# Designing a minibinder against anaerobic ribonucleoside-triphosphate reductase activating protein

The target is anaerobic ribonucleoside-triphosphate reductase activating protein from Pseudomonas aeruginosa.

Target sequence: RRQGVLQAVVYSGGDATLQAALGDAMRTVRELGFRVGLHSAGINPRAFARVLAQSDWVGFDVKAPAEDVAAITGVDGSGAANWRSLECLLDSGVAYECRTTVHWRLFDSERLWRLATRLREMGVERFAVQLARPARQLDPQLLAKPAPQGAAQLWRELEELFPAFELRDA

Starting binder sequence: MRYVLIVELRDGDNKVTIPKSVKSREEAVKFIREPLQKLINIFRKYGLPGLKITKITLIPEEDFN

Predicted starting complex, target first:
């Protein structure tokens, strides 16, 4: 269950066009009595850091271990940016949940475990795995790869590793 | 029964989602007529001049996660 949704405004999307102005909008909306949540992968760490002060809650996308992110996003330097923004989030004290969308075509158990242990080493306490679902499964090119053998044990290990772990398959 | 009114808005790649708990369809309409327009105007003023509603959904609160 997401916190603060009853009178909340949730912003998601690119940062490039709204960096300074987004903080002002968020402040103004909060002054009206709304809580403001931000969903972000922090693709621009400086822009992300500037809006954190106006965020009541952050859903933060951690894409993969830093060295693997560019292969997933297709963007050089995206791993460093993603993980720098995570560092900013953790330093800020803003309420958060780290989230990773797992496509078994892009992840295996080793990659996910490596990601999780690095998050925990940084002090992440709240971590959610979202299992990807194809919106339409009729297209053969979009068929999801099945979960690896031993996934149930992996989920139990993740539950033990984090104070607050959640597996989401919808 | 309570509902969640979910308003999705976009300006290009930017998305704003506004979930609002309401007691009835009438309450949802009242929110859309005034508080929502005020929020839209704030975002338009502060950097999303093309922000527009792209989807409105009303679902029972128990179905919202």
């Amino acid at each position: 269950r997401r916190q603060g949704v009853l009178q909340a405004v949730v912003y998601s999307g690119g940062d490039a066009t709204l960096q300074a102005a987004l903080g002002d909008a968020m402040r103004t909306v909060r002054e009206l009595g709304f809580r403001v949540g931000l969903h972000s992968a922090g693709i621009n760490p400086r822009a992300f850091a500037r809006v954190l002060a106006q965020s009541d809650w952050v859903g933060f996308d951690v894409k993969a271990p830093a060295e693997d992110v560019a292969a997933i996003t297709g963007v050089d330097g995206s791993g460093a940016a993603n993980w720098r923004s995570l560092e900013c989030l953790l330093d800020s004290g803003v309420a958060y949940e780290c989230r990773t969308t797992v496509h078994w075509r892009l992840f295996d158990s080793e990659r996910l475990w490596r990601l999780a242990t690095r998050l925990r080493e940084m002090g992440v306490e709240r971590f959610a795995v979202q299992l990807a679902r194809p919106a339409r499964q009729l297209d053969p090119q979009l068929l999801a790869k099945p979960a690896p053998q031993g996934a149930a044990q992996l989920w139990r290990e993740l539950e033990e590793l984090f104070p607050a772990f959640e597996l989401r398959d919808a | 029964m309570r509902y969640v009114l979910i308003v999705e808005l976009r300006d290009g790649d930017n998305k704003v989602t506004i979930p609002k708990s309401v007691k009835s369809r009438e309450e949802a309409v009242k929110f859309i007529r005034e508080p929502l327009q005020k929020l839209i105007n704030i975002f338009r003023k502060y950097g999303l001049p093309g922000l527009k509603i792209t989807k409105i959904t009303l679902i029972p609160e128990e179905d919202f996660n």

Every structure and every effect described here comes from computation rather than measurement.

1. The first round changes Ile42 to Arg in the binder's helix. We'd expect this variant to bind far more weakly than the starting design. Ile42 rests against the target's Ala25, Thr28, Val29 and Leu32, a largely nonpolar helical face, and with Arg there is no reliable model of the complex. A long, charged side chain probably suits this patch poorly.

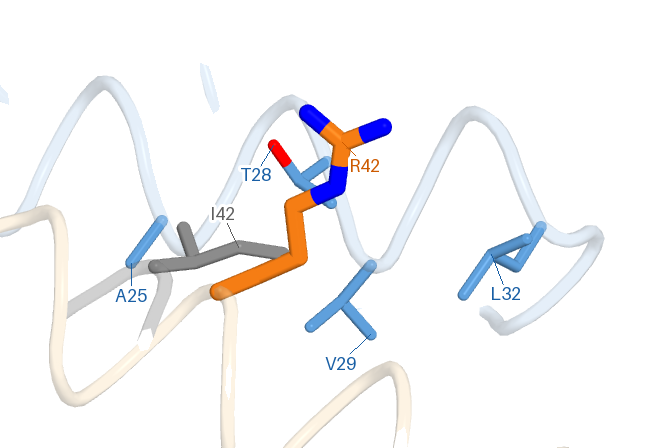
Binder Ile42 to Arg, with the old side chain in gray, the new one in orange, and target Ala25, Thr28, Val29 and Leu32 in blue. In every panel, a dashed line is a polar contact in that particular model; only those that persist from model to model count as bonds in the text.

2. Introducing Phe31 to Tyr and Ile42 to Tyr, both in the binder's helix, is predicted to lower binding sharply. Phe31 originally leans on target Phe34, but the variant cannot be placed on the target with confidence. Both substitutions bring a hydroxyl to a nonpolar contact, and either could be responsible.

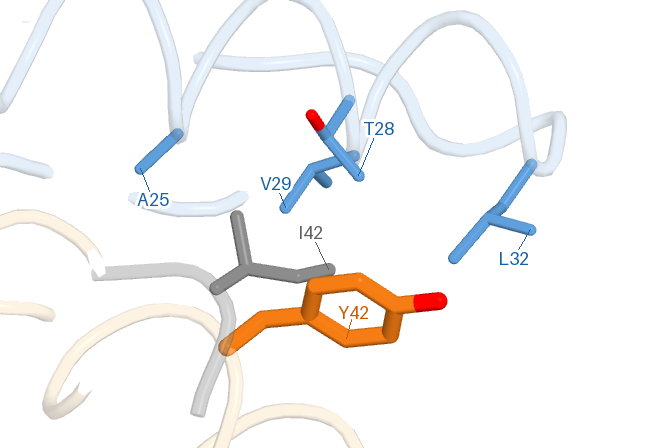
Binder Ile42 to Tyr beside target Ala25, Thr28, Val29 and Leu32.

3. Next, the binder takes Phe31 to Ile and Ile42 to Trp. The predicted outcome is a large loss of affinity. Again no dependable bound structure emerges. Both new side chains are hydrophobic, which suggests that size and shape also matter at one or both sites. The starting sequence remains the working design.

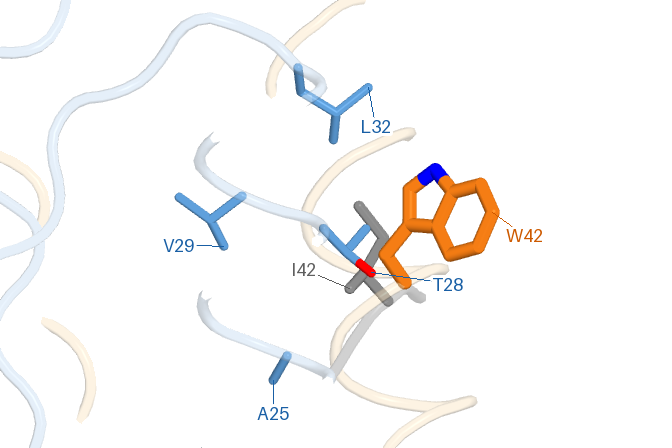
Binder Ile42 to Trp with target Ala25, Thr28, Val29 and Leu32.

4. Pro19 to Tyr in the binder's second strand, with Arg33 to Glu and Pro35 to Asn in its helix, makes for a far better predicted binder. Pro19 only grazes the target, whereas Tyr19 forms a backbone hydrogen bond with target Ala8 and lies against Ala8 and Val10. Binder Lys20 also gains a hydrogen bond to target Gln7.

Proline has no backbone NH to donate, so replacing it plausibly extends the pairing between binder and target strands. Binder positions 33 and 35 make no lasting target contact before or after, though removing a helical proline could help the fold, so the credit cannot be divided. All three substitutions enter the working design.

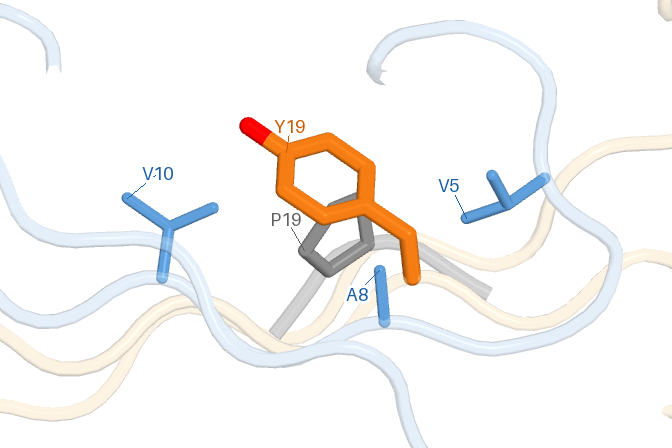
Binder Pro19 to Tyr alongside target Val5, Ala8 and Val10.

5. For Asn14 to Phe, in the binder's second strand, we'd expect weaker binding than the working design's. Asn14 skims target residues Ser12 through Asp15, while Phe reaches target Tyr11, Ala16 and Gln19. Elsewhere, binder Leu48 picks up target Gln19 and binder Phe43 loses target Val29. Accommodating the ring may disturb the surrounding fit.

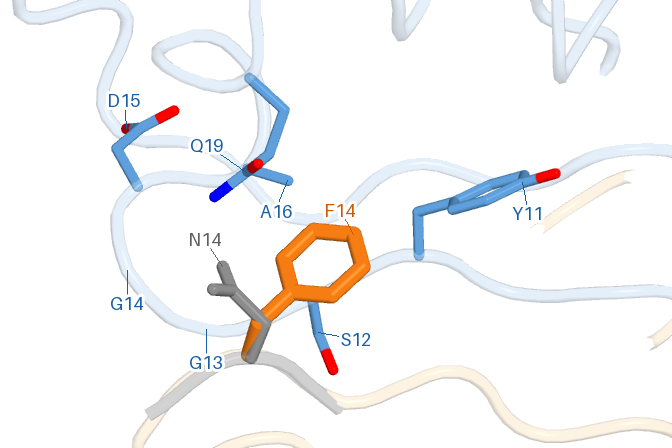
Binder Asn14 to Phe with target Tyr11 through Ala16, and Gln19.

6. Introducing Tyr46 to Glu and Leu48 to Lys, in the loop after the binder's helix, is predicted to lower binding. Tyr46 covers target Asp24 and Ala25, whereas Glu46 contacts target Tyr11. Position 48 makes only glancing contact either way. A negative charge near Asp24 may be unwelcome, but it is not tested alone.

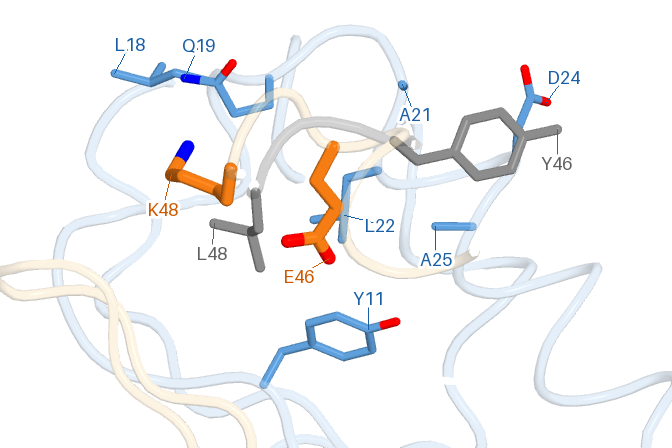
Binder Tyr46 to Glu and Leu48 to Lys among target residues including Tyr11, Gln19, Asp24 and Ala25.

7. This round changes only binder Tyr46 to Met. The computed outcome is a loss of affinity. Met retains the contacts with target Asp24 and Ala25 and adds Ala21, so the contacts alone do not explain the drop. Tyr stays in the working design.

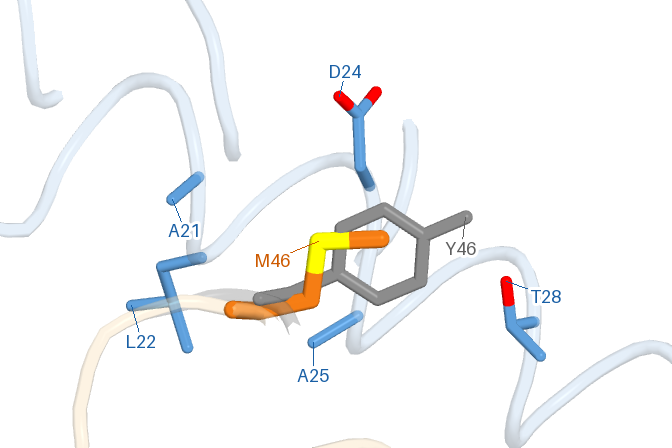
Binder Tyr46 to Met near target Ala21, Leu22, Asp24, Ala25 and Thr28.

8. Lys38 to Arg, in the binder's helix, makes for an essentially unchanged binder in the predictions. Lys brushes target Leu32, and Arg settles against it more fully. Both are long and positively charged, which may be why the exchange matters little. The working design keeps Lys.

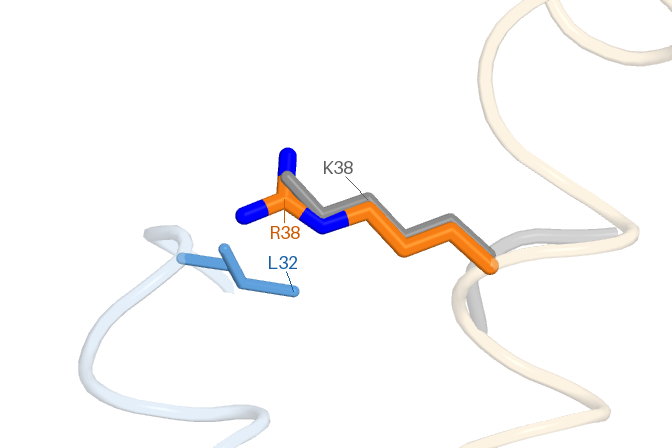
Binder Lys38 to Arg next to target Leu32.

9. With Ile53 to Val in the binder's third strand, we'd expect stronger binding than the working design's. Neither residue makes sustained contact with the target, so the interface offers no direct explanation. The smaller side chain might adjust the binder's own packing. Val53 is carried forward.

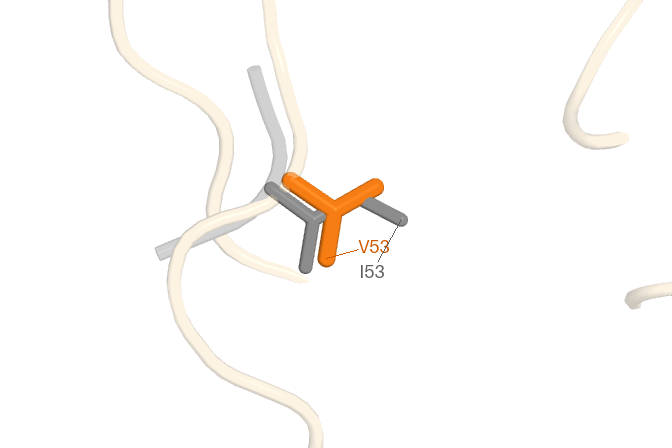
Binder Ile53 to Val, with no target residue close enough to show.

10. Introducing Lys20 to His in the binder's second strand and Tyr46 to Ile in its loop is expected to lower binding greatly. His20 still touches target Gln7, but its hydrogen bond goes to the backbone of target Leu6 instead. Ile46 keeps target Ala21 and Ala25 while trading Asp24 for Leu22. Either rearrangement could account for the loss.

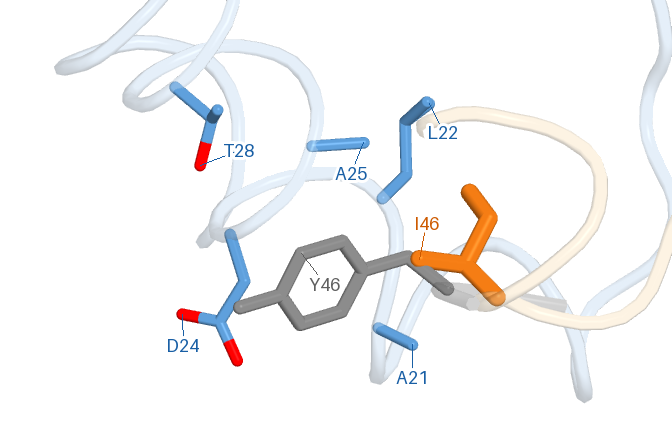
Binder Tyr46 to Ile with target Ala21, Leu22, Asp24, Ala25 and Thr28.

11. Binder Phe31 to Tyr now appears on its own. The predicted outcome is a large loss of affinity. Phe31 sits against target Phe34, while Tyr only skims Phe34 and Gln7. Binder Val16 gains target Tyr11, but binder Ile42 and Leu48 lose target Ala25 and Leu18, respectively. The added hydroxyl seems to spoil a nonpolar contact and shift the wider interface.

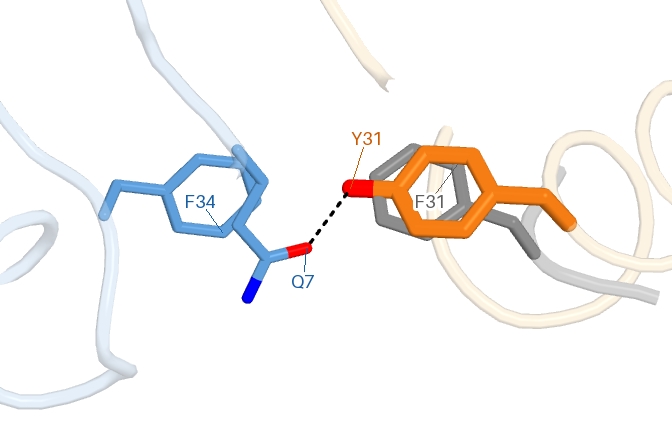
Binder Phe31 to Tyr beside target Gln7 and Phe34.

12. Lys20 to Tyr, in the binder's second strand, makes for a worse predicted binder. The ring lies against target Gln7 but lacks the hydrogen bond that Lys makes to it. New packing elsewhere, on target Ala8 and Tyr11, does not make up the difference, suggesting that the polar link to Gln7 is valuable.

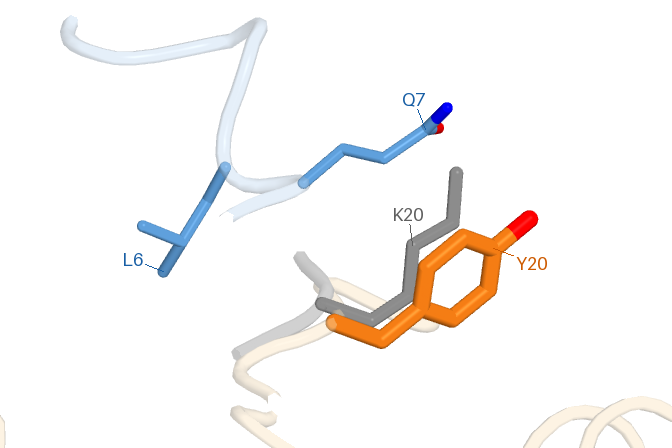
Binder Lys20 to Tyr near target Leu6 and Gln7.

13. For the variant combining Thr17 to Gly in the binder's second strand with Tyr46 to His and Leu48 to Glu in its loop, we'd expect weaker binding. Gly17 preserves the backbone hydrogen bond with target Val10, and His46 touches the same residues as Tyr. Glu48, however, loses target Leu18, and binder Asn14 and Phe43 lose target Tyr11 and Ala25, respectively. Reduced nonpolar packing and a more flexible strand are both plausible causes.

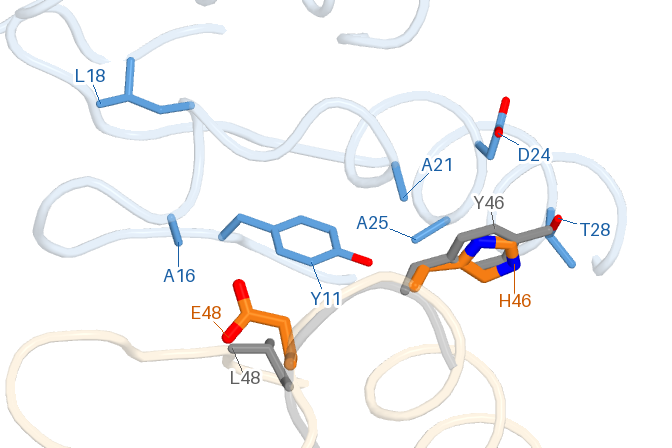
Binder Tyr46 to His and Leu48 to Glu among target residues including Leu18, Ala21, Asp24 and Ala25.

14. Introducing Phe31 to Tyr and Leu39 to Ala in the binder's helix is predicted to lower binding steeply. Tyr31 leaves target Phe34 and hydrogen-bonds to target Gln7, while binder Lys20 loses its own bond to that residue. Ala39 still touches target Phe34 but no longer reaches Val29. Since Tyr31 alone is already very costly, the effect of Ala39 is unclear.

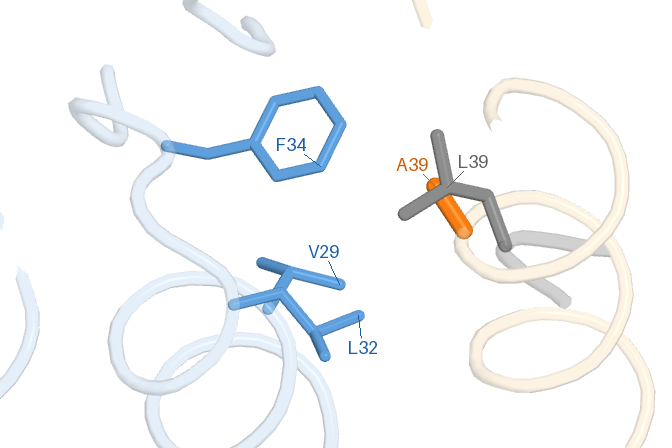
Binder Leu39 to Ala with target Val29, Leu32 and Phe34.

15. This round changes Val16 to Tyr in the binder's second strand. The computed outcome is a large loss of affinity. Val16 lightly touches target Val9, Val10 and Tyr11. Tyr16 presses against Tyr11, and binder Ile42 gains target Leu32. These added contacts do not explain the loss, though the larger ring may crowd the paired strands.

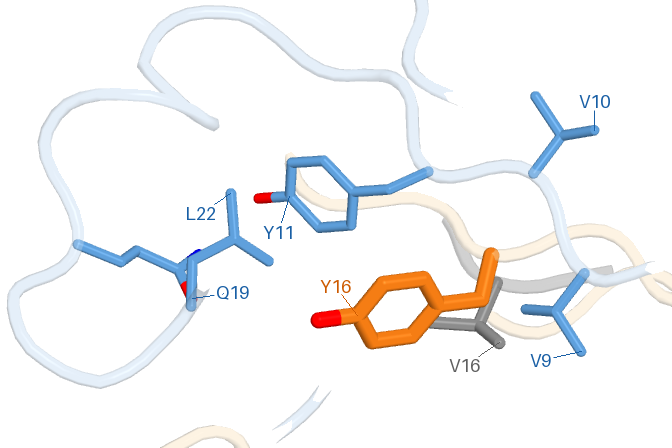
Binder Val16 to Tyr near target Val9, Val10, Tyr11, Gln19 and Leu22.

16. Lys20 to Glu in the binder's second strand, together with Phe43 to His in its helix, makes for a better predicted binder. Glu20 preserves both the packing and the hydrogen bond with target Gln7. Phe43 lies against target Val9, Ala25 and Val29, whereas His43 touches and hydrogen-bonds to target Tyr11.

Binder Asn14 gives up its own bond to Tyr11, and binder Leu39 loses target Val29, while binder Val16 and Tyr19 gain packing on target Tyr11 and Ala8, respectively. His may be a better polar partner for Tyr11, but neither substitution is tested alone. Both join the working design.

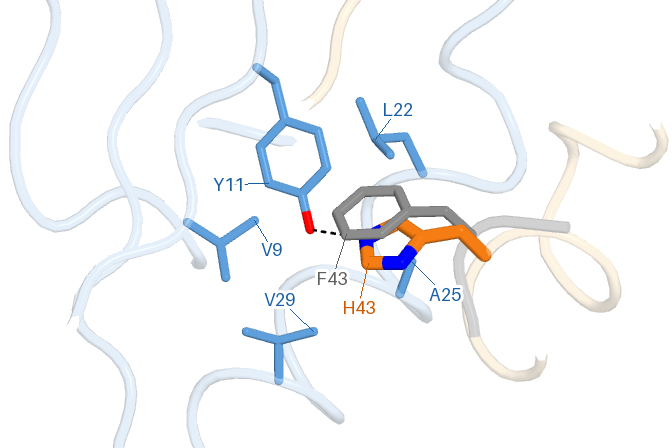
Binder Phe43 to His among target Val9, Tyr11, Leu22, Ala25 and Val29.

17. For the binder carrying His43 to Met and Tyr46 to Pro, we'd expect far weaker binding than the new working design's. Met43 loses the hydrogen bond to target Tyr11 and makes only faint contact. Pro46 touches target Ala21 and Ala25 but gives up Asp24. The missing bond and proline's constraint on the loop could both contribute.

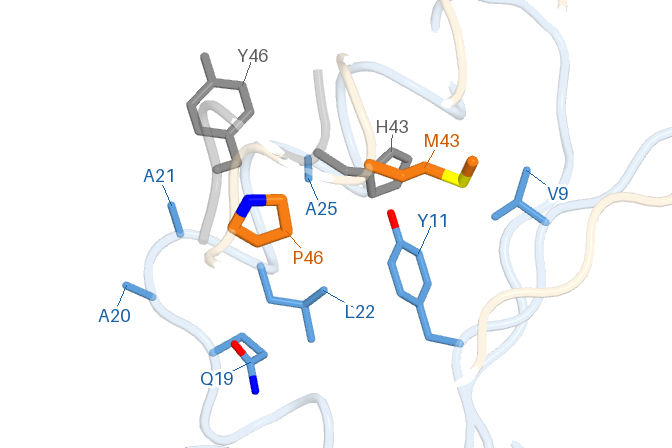
Binder His43 to Met and Tyr46 to Pro with target residues including Val9, Tyr11, Ala21 and Ala25.

18. Introducing Tyr46 to Arg in the binder's loop and Asn65 to Asp at its C-terminus is predicted to leave binding about the same. Arg46 keeps target Asp24 and Ala25 and adds Ala21, while Asp65 loses a backbone hydrogen bond to target Arg2. A positive charge may suit the neighborhood of Asp24, and the two effects could offset each other. Neither substitution is kept.

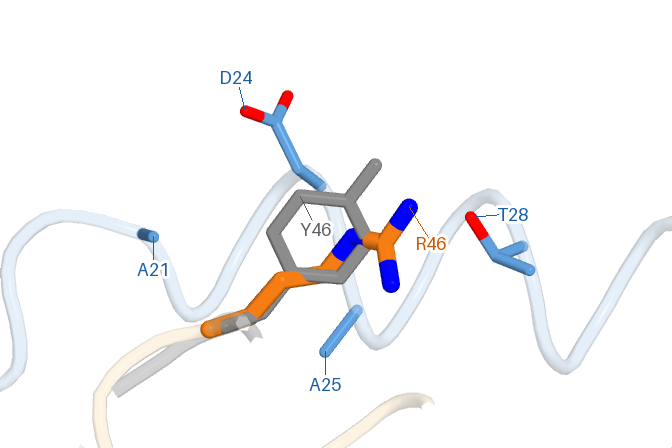
Binder Tyr46 to Arg beside target Ala21, Asp24, Ala25 and Thr28.

The best design overall comes from round 16 and is predicted to bind far better than the start, with a confidently modelled interface. It carries Pro19 to Tyr, Lys20 to Glu, Arg33 to Glu, Pro35 to Asn, Phe43 to His and Ile53 to Val.

Final binder sequence: MRYVLIVELRDGDNKVTIYESVKSREEAVKFIEENLQKLINIHRKYGLPGLKVTKITLIPEEDFN

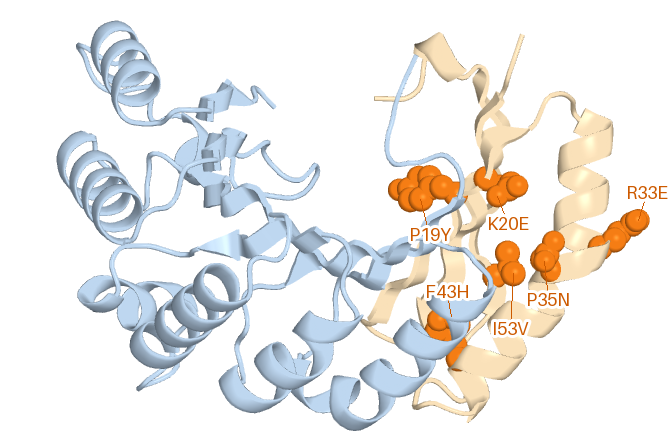
The final complex, with the target in pale blue, the binder in pale orange, and side chains that differ from the start as orange spheres.

Against this target, the predictions favor an extended run of backbone pairing: binder Asp13, Lys15, Thr17, Tyr19 and Ser21 bond to target Gly14, Ser12, Val10, Ala8 and Leu6, respectively. Along that stretch, they favor a residue with a backbone NH at binder position 19, compact Val at 16, and a side chain at 20 that hydrogen-bonds to target Gln7, as Lys and Glu do.

On the binder's helix, the favored pattern is nonpolar Phe31 and Leu39 against target Phe34, Ile42 against target Ala25 and Thr28, and His43 as a hydrogen-bonding partner for target Tyr11. In the following loop, Tyr46 covers target Asp24 and Ala25, with Arg a possible alternative.

The predictions argue against Tyr at binder positions 16, 20 or 31, Phe at 14, Arg at 42 and Met at 46. Large rings at 42 and charges at 48 also fare poorly, though only tested alongside other substitutions. Extra contacts alone are a poor guide, since several variants gain them and still lose predicted affinity.